# Designing an antibody Fv against RaiA

The target is the bacterial ribosome-associated translation inhibitor RaiA.

Target sequence: MEIKIHSAVSINKGFEEYIKDKFDRLKKFLFDEGGAEFHIKKEGSVYISEIKIHSKSHNIFIKEEDNDINKSVEKLFDRAKEQTRKMHDKVVARNKI

Starting heavy chain (HC) and light chain (LC), each numbered sequentially: VH: EVQLQQSGVELVRAGSSVKMSCKASGYTFTDYRMNWVKQRPGQGLEWIGYNRPFLGDTTYNEKFKGKTTLTVDKSSNTAYMQLRSLTSEDSAVYFCAREIPGYDGIYLDYWGQGTTLTVSS VL: DIQMTQIPSSLSASLGDRVSISCRASQDIEKNLNWYQQKPDGTIKLLIYFASNLYSGVPSRFSGSGSGTDYSLTISNLEQEDIATYFCQQTLDTPYTFGGGTKLEIK

Predicted structure:
Amino acid sequence: MEIKIHSAVSINKGFEEYIKDKFDRLKKFLFDEGGAEFHIKKEGSVYISEIKIHSKSHNIFIKEEDNDINKSVEKLFDRAKEQTRKMHDKVVARNKI
Amino acid sequence: EVQLQQSGVELVRAGSSVKMSCKASGYTFTDYRMNWVKQRPGQGLEWIGYNRPFLGDTTYNEKFKGKTTLTVDKSSNTAYMQLRSLTSEDSAVYFCAREIPGYDGIYLDYWGQGTTLTVSS
Amino acid sequence: DIQMTQIPSSLSASLGDRVSISCRASQDIEKNLNWYQQKPDGTIKLLIYFASNLYSGVPSRFSGSGSGTDYSLTISNLEQEDIATYFCQQTLDTPYTFGGGTKLEIK
């Protein structure tokens, strides 16, 4: 399960590691299936971050923005964690029958 | 406030093992990598490795892979370093340090006070 | 592994002086360079990250500069509390290697 990083701004190896780390934290809720695409761009003074998480049974799209690139990415992954957790819990509850 | 409280001075015999601790407080322990650094007397700093507390995995400096084991206990917010087959070369001060990642690079913003290890024959 | 060469290894200066410490990497580290201060009691604190960013609470008399392979830490208006050993560190790639250190003494 991998994340593809697409950036319209210059990013360094440390920032790529940061994004991959954030995604690795989500894997426990994704049943080790599918993949993700991360996008980051700057429009004016604002950094816009997006993630699409996809599998056969899951499709999550999140978009966040902030003037601070770190906060844009942090907000994005906080929401992604909440949504992947919700989907994980729904699948677990449905399969108890 | 962020604090990294390390275990006390260790005096141990060559050939034995030691396990030292780094207790974190004032932040969410699982959000940041924990680094370990060695400082021998009169020498510089040597990076040992880091642990990712949320995932429980570790990245080692190759020099330390056979010597050290880095672990965490999420329930107690504590990182551990075990050194085995101790020799006089392992006598040093050992630091833990919190890693901050981001767009502006990676750095170690808070450091523990250090644990002094003395290995006797 | 990325080698970090730090000069000088020791430095003696007077109160109020301006001093600079040089750090050279064996390859381009893309400004992934940090500076740390180790006080005589052994405590270590971050001063500068990403070559030139002043860490919160660090006095403005500390500054960092550089790019590529060549970096420097400058301390202006030296004070007694600046007696310490200073280390650079690269974090572009593991292992996160340190420079050999610069011991600063004040006359």

Every structure and outcome here comes from computational prediction, not measurement.

## Design 1

Problem: How does the starting design respond to HC F54K/I106L with LC N32L?

Solution: It ranks far lower, and no reliable complex is predicted. Originally, HC F54 lies against target R25 and K28, HC I106 meets target G14, and LC N32 grazes target N12. A lysine beside two basic residues may be repelled, though any of the three mutations could be responsible.

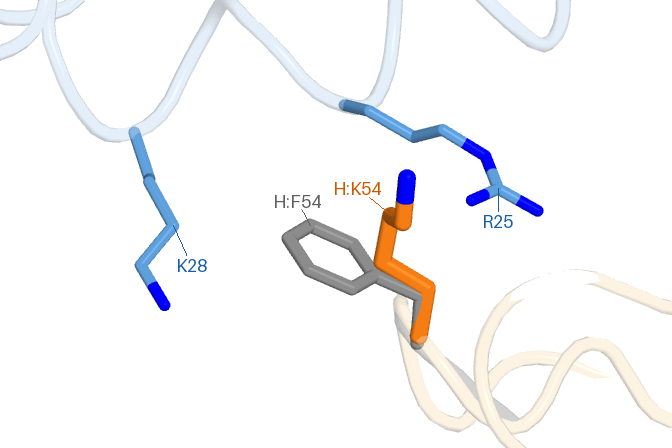
HC F54K overlaid on the earlier pose, with the old side chain gray, the new one orange, and target R25 and K28 blue. Each close-up shows one of several predicted models, with close polar atoms joined by dashes; a bond that most other predictions lack is treated as absent in the text.

## Design 2

Problem: What does LC F50E do alone?

Solution: The design falls far below the running best. LC F50 only brushes target N12, yet with glutamate the antibody has no dependable placement. So slight a contact does not explain the drop.

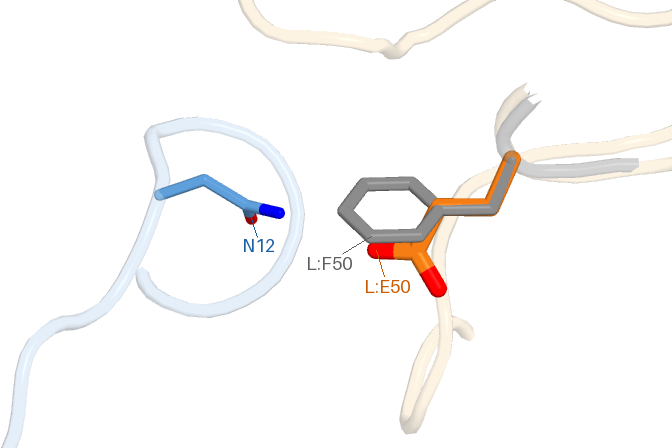
LC F50E overlaid on the earlier pose, beside target N12.

## Design 3

Problem: Where does HC F54M rank?

Solution: Far lower, with the binding mode left uncertain. Methionine is hydrophobic too, but a flat ring probably rests better against the long side chains of target R25 and K28, and may attract their positive charges.

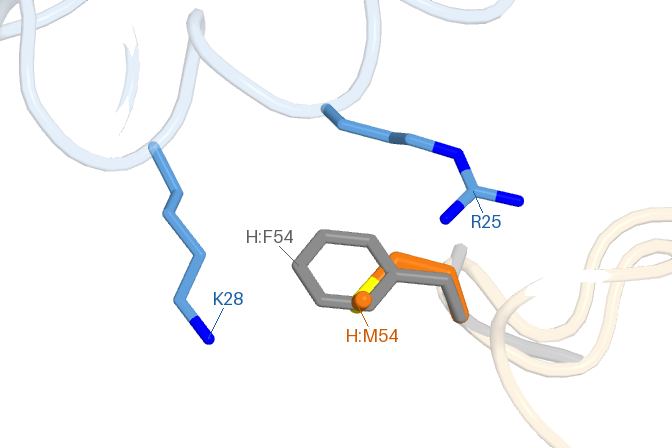
HC F54M overlaid on the earlier pose, beside target R25 and K28.

## Design 4

Problem: What comes of HC Y103N/D104E with LC L92E?

Solution: This design ranks higher and becomes the running best. At HC 103, asparagine trades tyrosine's hydrogen bond to the target S10 backbone for one to the N12 backbone. It loses target I11 but keeps the packing against F15 and I69 and the backbone bond to N70. HC 104 has no stable contact either way, and LC 92 still skims target K13. Elsewhere, LC N32 gains a hydrogen bond to target N12. The rearranged bonding may help, but no single mutation can take the credit.

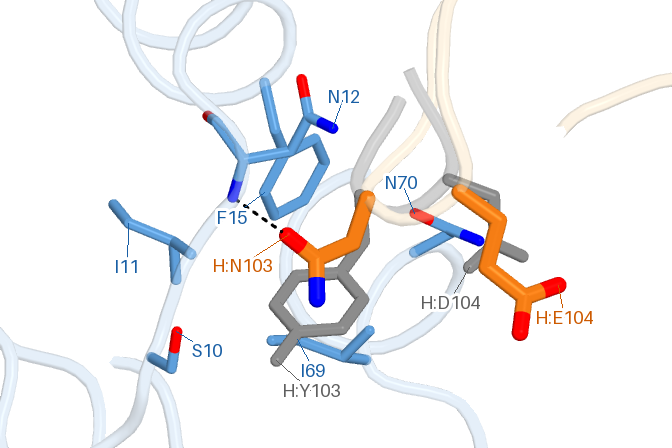
HC Y103N/D104E with target S10, I11, N12, F15, I69 and N70.

## Design 5

Problem: How does HC T30I/N103P/G105D fare?

Solution: It ranks far lower and yields no trustworthy pose. HC T30 and G105 have only marginal contacts beforehand, with target R25 and N12 respectively. Proline lacks a backbone NH and could break the bond from HC 103 to target N70, while replacing glycine could strain the loop.

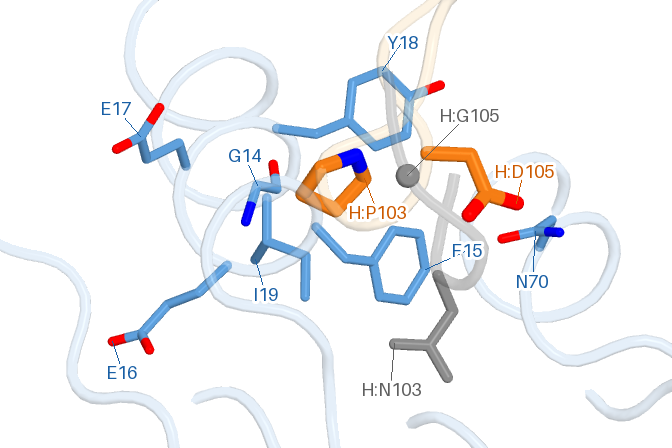
HC N103P/G105D overlaid on the earlier pose, near target G14 through I19 and N70.

## Design 6

Problem: What happens when HC P101L joins LC F50E?

Solution: The pair ranks far lower. In the running best, HC P101 rests on target Y18 and LC F50 grazes target N12; the variant cannot be placed with confidence. LC F50E does similar damage alone, so this says little about the leucine.

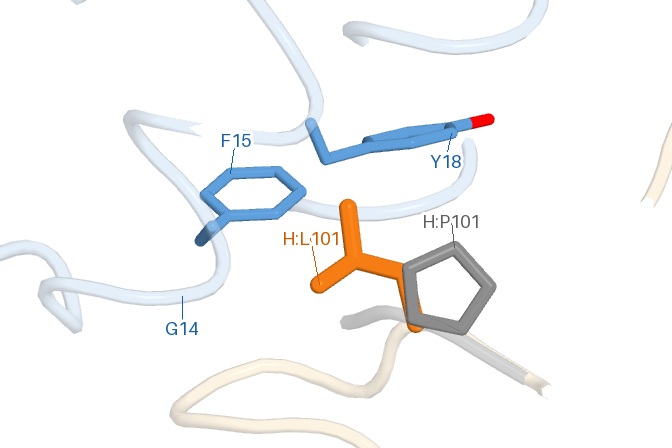
HC P101L overlaid on the earlier pose, near target G14, F15 and Y18.

## Design 7

Problem: What is the effect of HC R52N?

Solution: A far lower rank. The arginine, in CDR-H2, forms salt bridges with target D21 and D24. With asparagine, the antibody adopts a different pose, where this residue just reaches target H54, S55 and N59. The charge pairing probably anchors the original orientation.

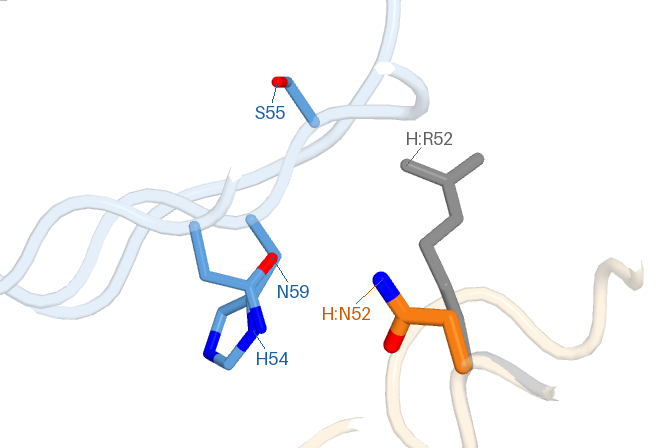
HC R52N near target H54, S55 and N59, with the old binder overlaid on the new pose.

## Design 8

Problem: How does LC E92Y compare with the running best?

Solution: It ranks higher and is carried forward. Glutamate hardly engages target K13 despite their opposite charges. Tyrosine at this CDR-L3 position packs against K13 and hydrogen bonds to it through its own backbone, suggesting that covering the lysine is more useful here than offering it a charge.

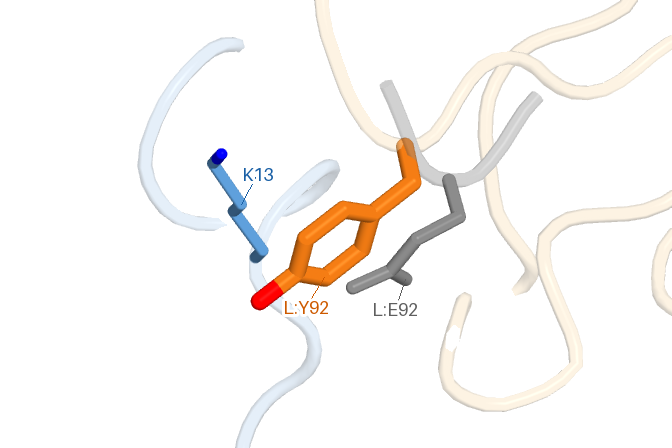
LC E92Y beside target K13.

## Design 9

Problem: What follows from HC G102D/N103S?

Solution: The design ranks far lower, with no convincing complex. HC G102 lightly touches target N12, G14, F15 and N70, so aspartate may not fit there. Serine may also be too short to reach target F15 and I69 as HC N103 does. The two effects cannot be separated.

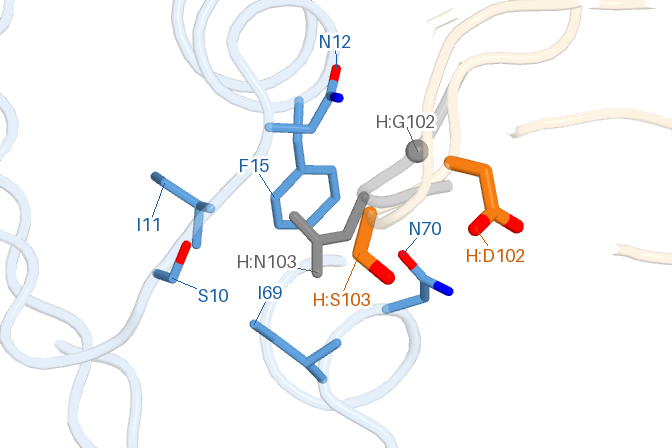
HC G102D/N103S with target S10, I11, N12, F15, I69 and N70.

## Design 10

Problem: Where does HC D31N with LC Y92F land?

Solution: Far below the running best. HC 31 keeps its backbone bond to target R25, but its salt bridge becomes an ordinary hydrogen bond. LC 92, missing only a hydroxyl, loses its packing and backbone bond with target K13. Either change could weaken predicted binding.

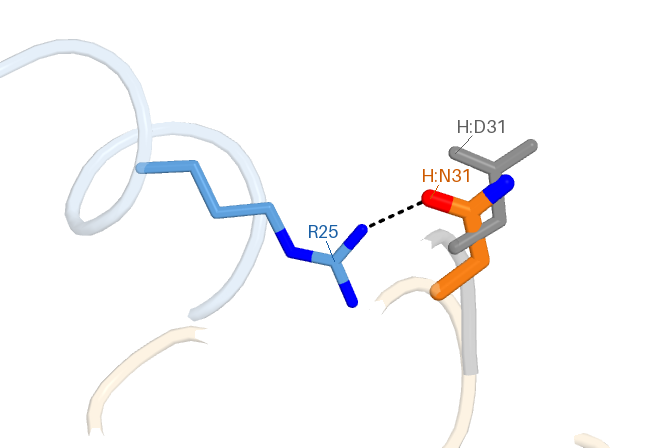
HC D31N beside target R25.

## Design 11

Problem: What does HC P101L/N103Y do?

Solution: It ranks higher, giving a new running best. Where proline meets only target Y18, leucine spreads along the helix over E17, Y18 and D21. The restored tyrosine regains its hydrogen bond to the target S10 backbone, packs against F15 and I69, and bonds through its own backbone to N12 and N70. Broader CDR-H3 contact plausibly outweighs the loss of the salt bridge between HC D31 and target R25, though neither mutation is tested alone.

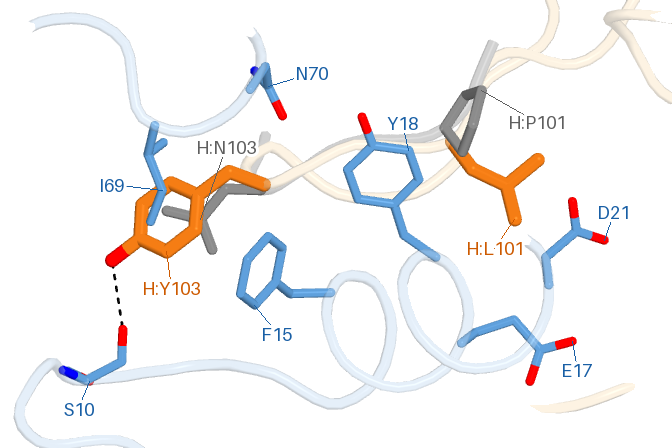
HC P101L/N103Y with target S10, F15, E17, Y18, D21, I69 and N70.

## Design 12

Problem: How does HC L55S/I106V rank?

Solution: Far lower. HC L55 lies against target D24 and HC I106 now against target E17, and neither shorter replacement holds a contact. HC R33 also loses its salt bridge to target D21, while HC R52 and LC F50 stop packing against target D24 and N12 respectively. The larger side chains may brace the surrounding interface.

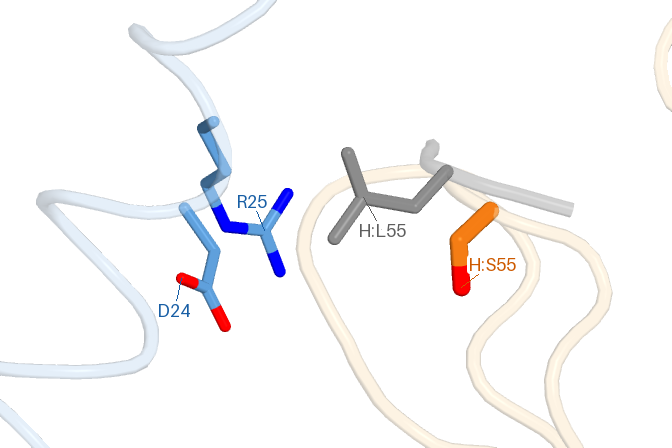
HC L55S near target D24 and R25.

## Design 13

Problem: What results from HC F54M with LC T91V/D93Y?

Solution: The combination ranks lower. HC M54 keeps target R25 but loses K28, and LC 93 exchanges its salt bridge to target K13 for packing. LC 91 has no lasting target contact in either form. Both the lost ring and the lost charge could contribute.

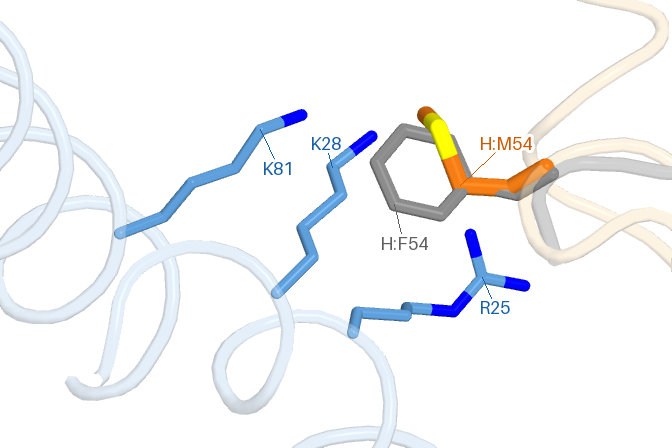
HC F54M with target R25, K28 and K81.

## Design 14

Problem: And HC F54M with only LC T91V?

Solution: This also ranks below the running best. Methionine again misses target K28, and LC V91 still makes no stable contact. The drop therefore does not require LC D93Y. Design 3 points toward HC F54M as the cause, although the penalty here is smaller.

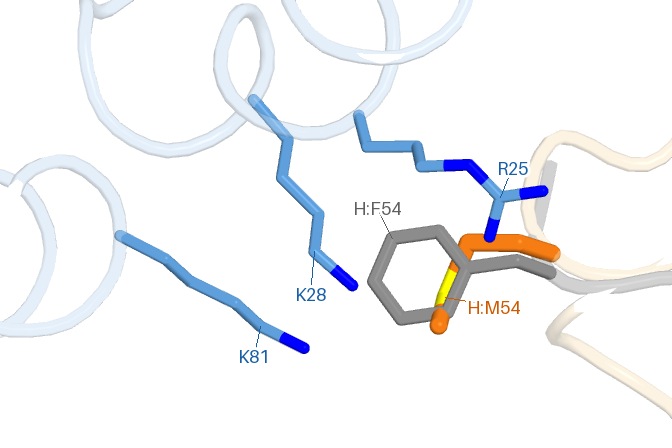
HC F54M beside target R25, K28 and K81.

## Design 15

Problem: How does the design respond to HC R52Y?

Solution: Its rank is far lower and its pose unresolved. Tyrosine offers bulk but cannot reproduce arginine's salt bridges to target D21 and D24. Together with HC R52N, this suggests that the site needs a positive charge.

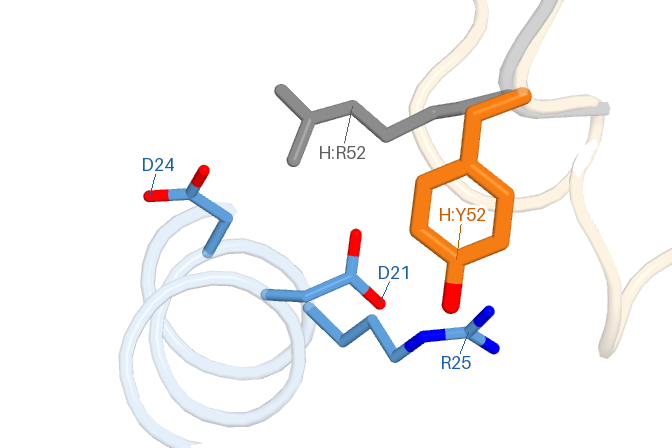
HC R52Y overlaid on the earlier pose, near target D21, D24 and R25.

## Design 16

Problem: What does LC N32K change?

Solution: It sends the design far lower, and no clear binding mode emerges. LC N32 now only skims target N12 and G14. A longer, positive side chain may crowd this spot or repel target K13.

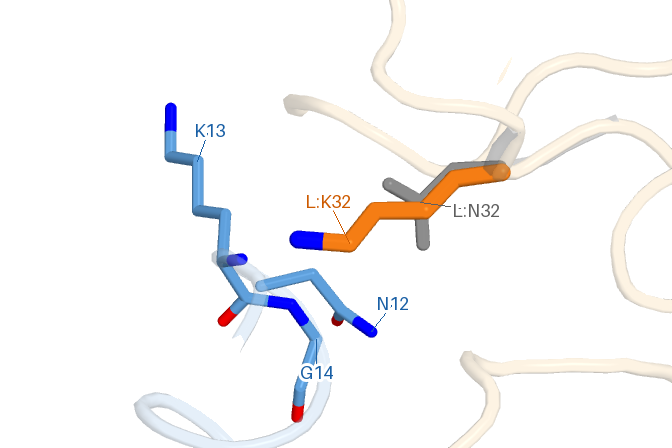
LC N32K overlaid on the earlier pose, near target N12, K13 and G14.

## Design 17

Problem: How does LC F50E/Y92E/D93Y fare?

Solution: It ranks far lower. LC 50 loses its packing against target N12, and target K13 loses both the ring of LC Y92 and the salt bridge from LC D93. The pose shifts, HC R52 stops packing against target D24, and HC Y103 loses its bond to target S10. Designs 2 and 8 suggest that both glutamates contribute.

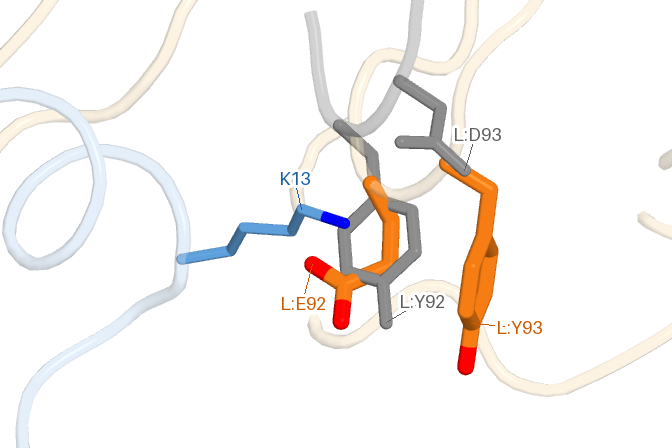
LC Y92E/D93Y beside target K13.

## The final design

Design 11 is the overall best. It differs from the start by HC P101L/D104E and LC L92Y and ranks far higher, with a moderately confident predicted interface.

Final sequences: VH: EVQLQQSGVELVRAGSSVKMSCKASGYTFTDYRMNWVKQRPGQGLEWIGYNRPFLGDTTYNEKFKGKTTLTVDKSSNTAYMQLRSLTSEDSAVYFCAREILGYEGIYLDYWGQGTTLTVSS VL: DIQMTQIPSSLSASLGDRVSISCRASQDIEKNLNWYQQKPDGTIKLLIYFASNLYSGVPSRFSGSGSGTDYSLTISNLEQEDIATYFCQQTYDTPYTFGGGTKLEIK

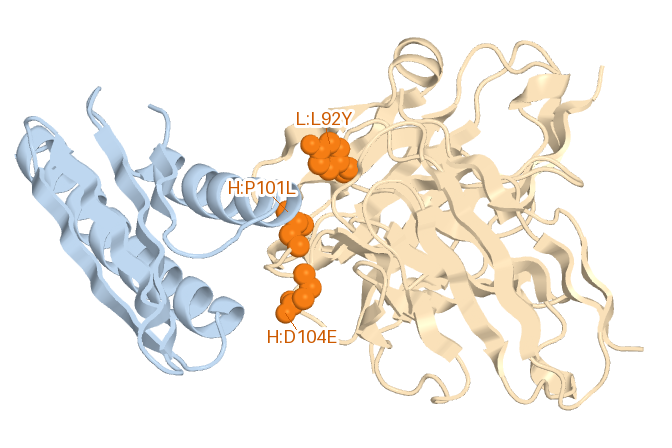
The whole final complex, with the target pale blue, the binder pale orange, and side chains that differ from the start as orange spheres.

## What RaiA wants from a binder

Along the target helix, the predictions favor arginines at HC 33 and 52 facing the acidic E17, D21 and D24, flanked by large aliphatic residues: HC L55, L101 and I106. Target R25 and K28 are best matched by the ring of HC F54, while the backbone of HC T30 and D31 hydrogen bonds to R25.

HC 103 covers target F15 and I69 and bonds to the S10 to N12 loop. Tyrosine and asparagine each appear there in improved designs, and neighboring HC E104 ends up hydrogen bonded to target N70. On the light chain, the predictions favor F50 against target N12, and Y92 with the acidic D93 around target K13.

They disfavor the neutral replacements tried at HC 52, methionine at HC 54, glutamate at LC 50 and lysine at LC 32. On the weaker evidence of combined mutations, they also favor keeping HC G102 and G105, avoiding proline at HC 103, and leaving HC 55 and 106 unshortened.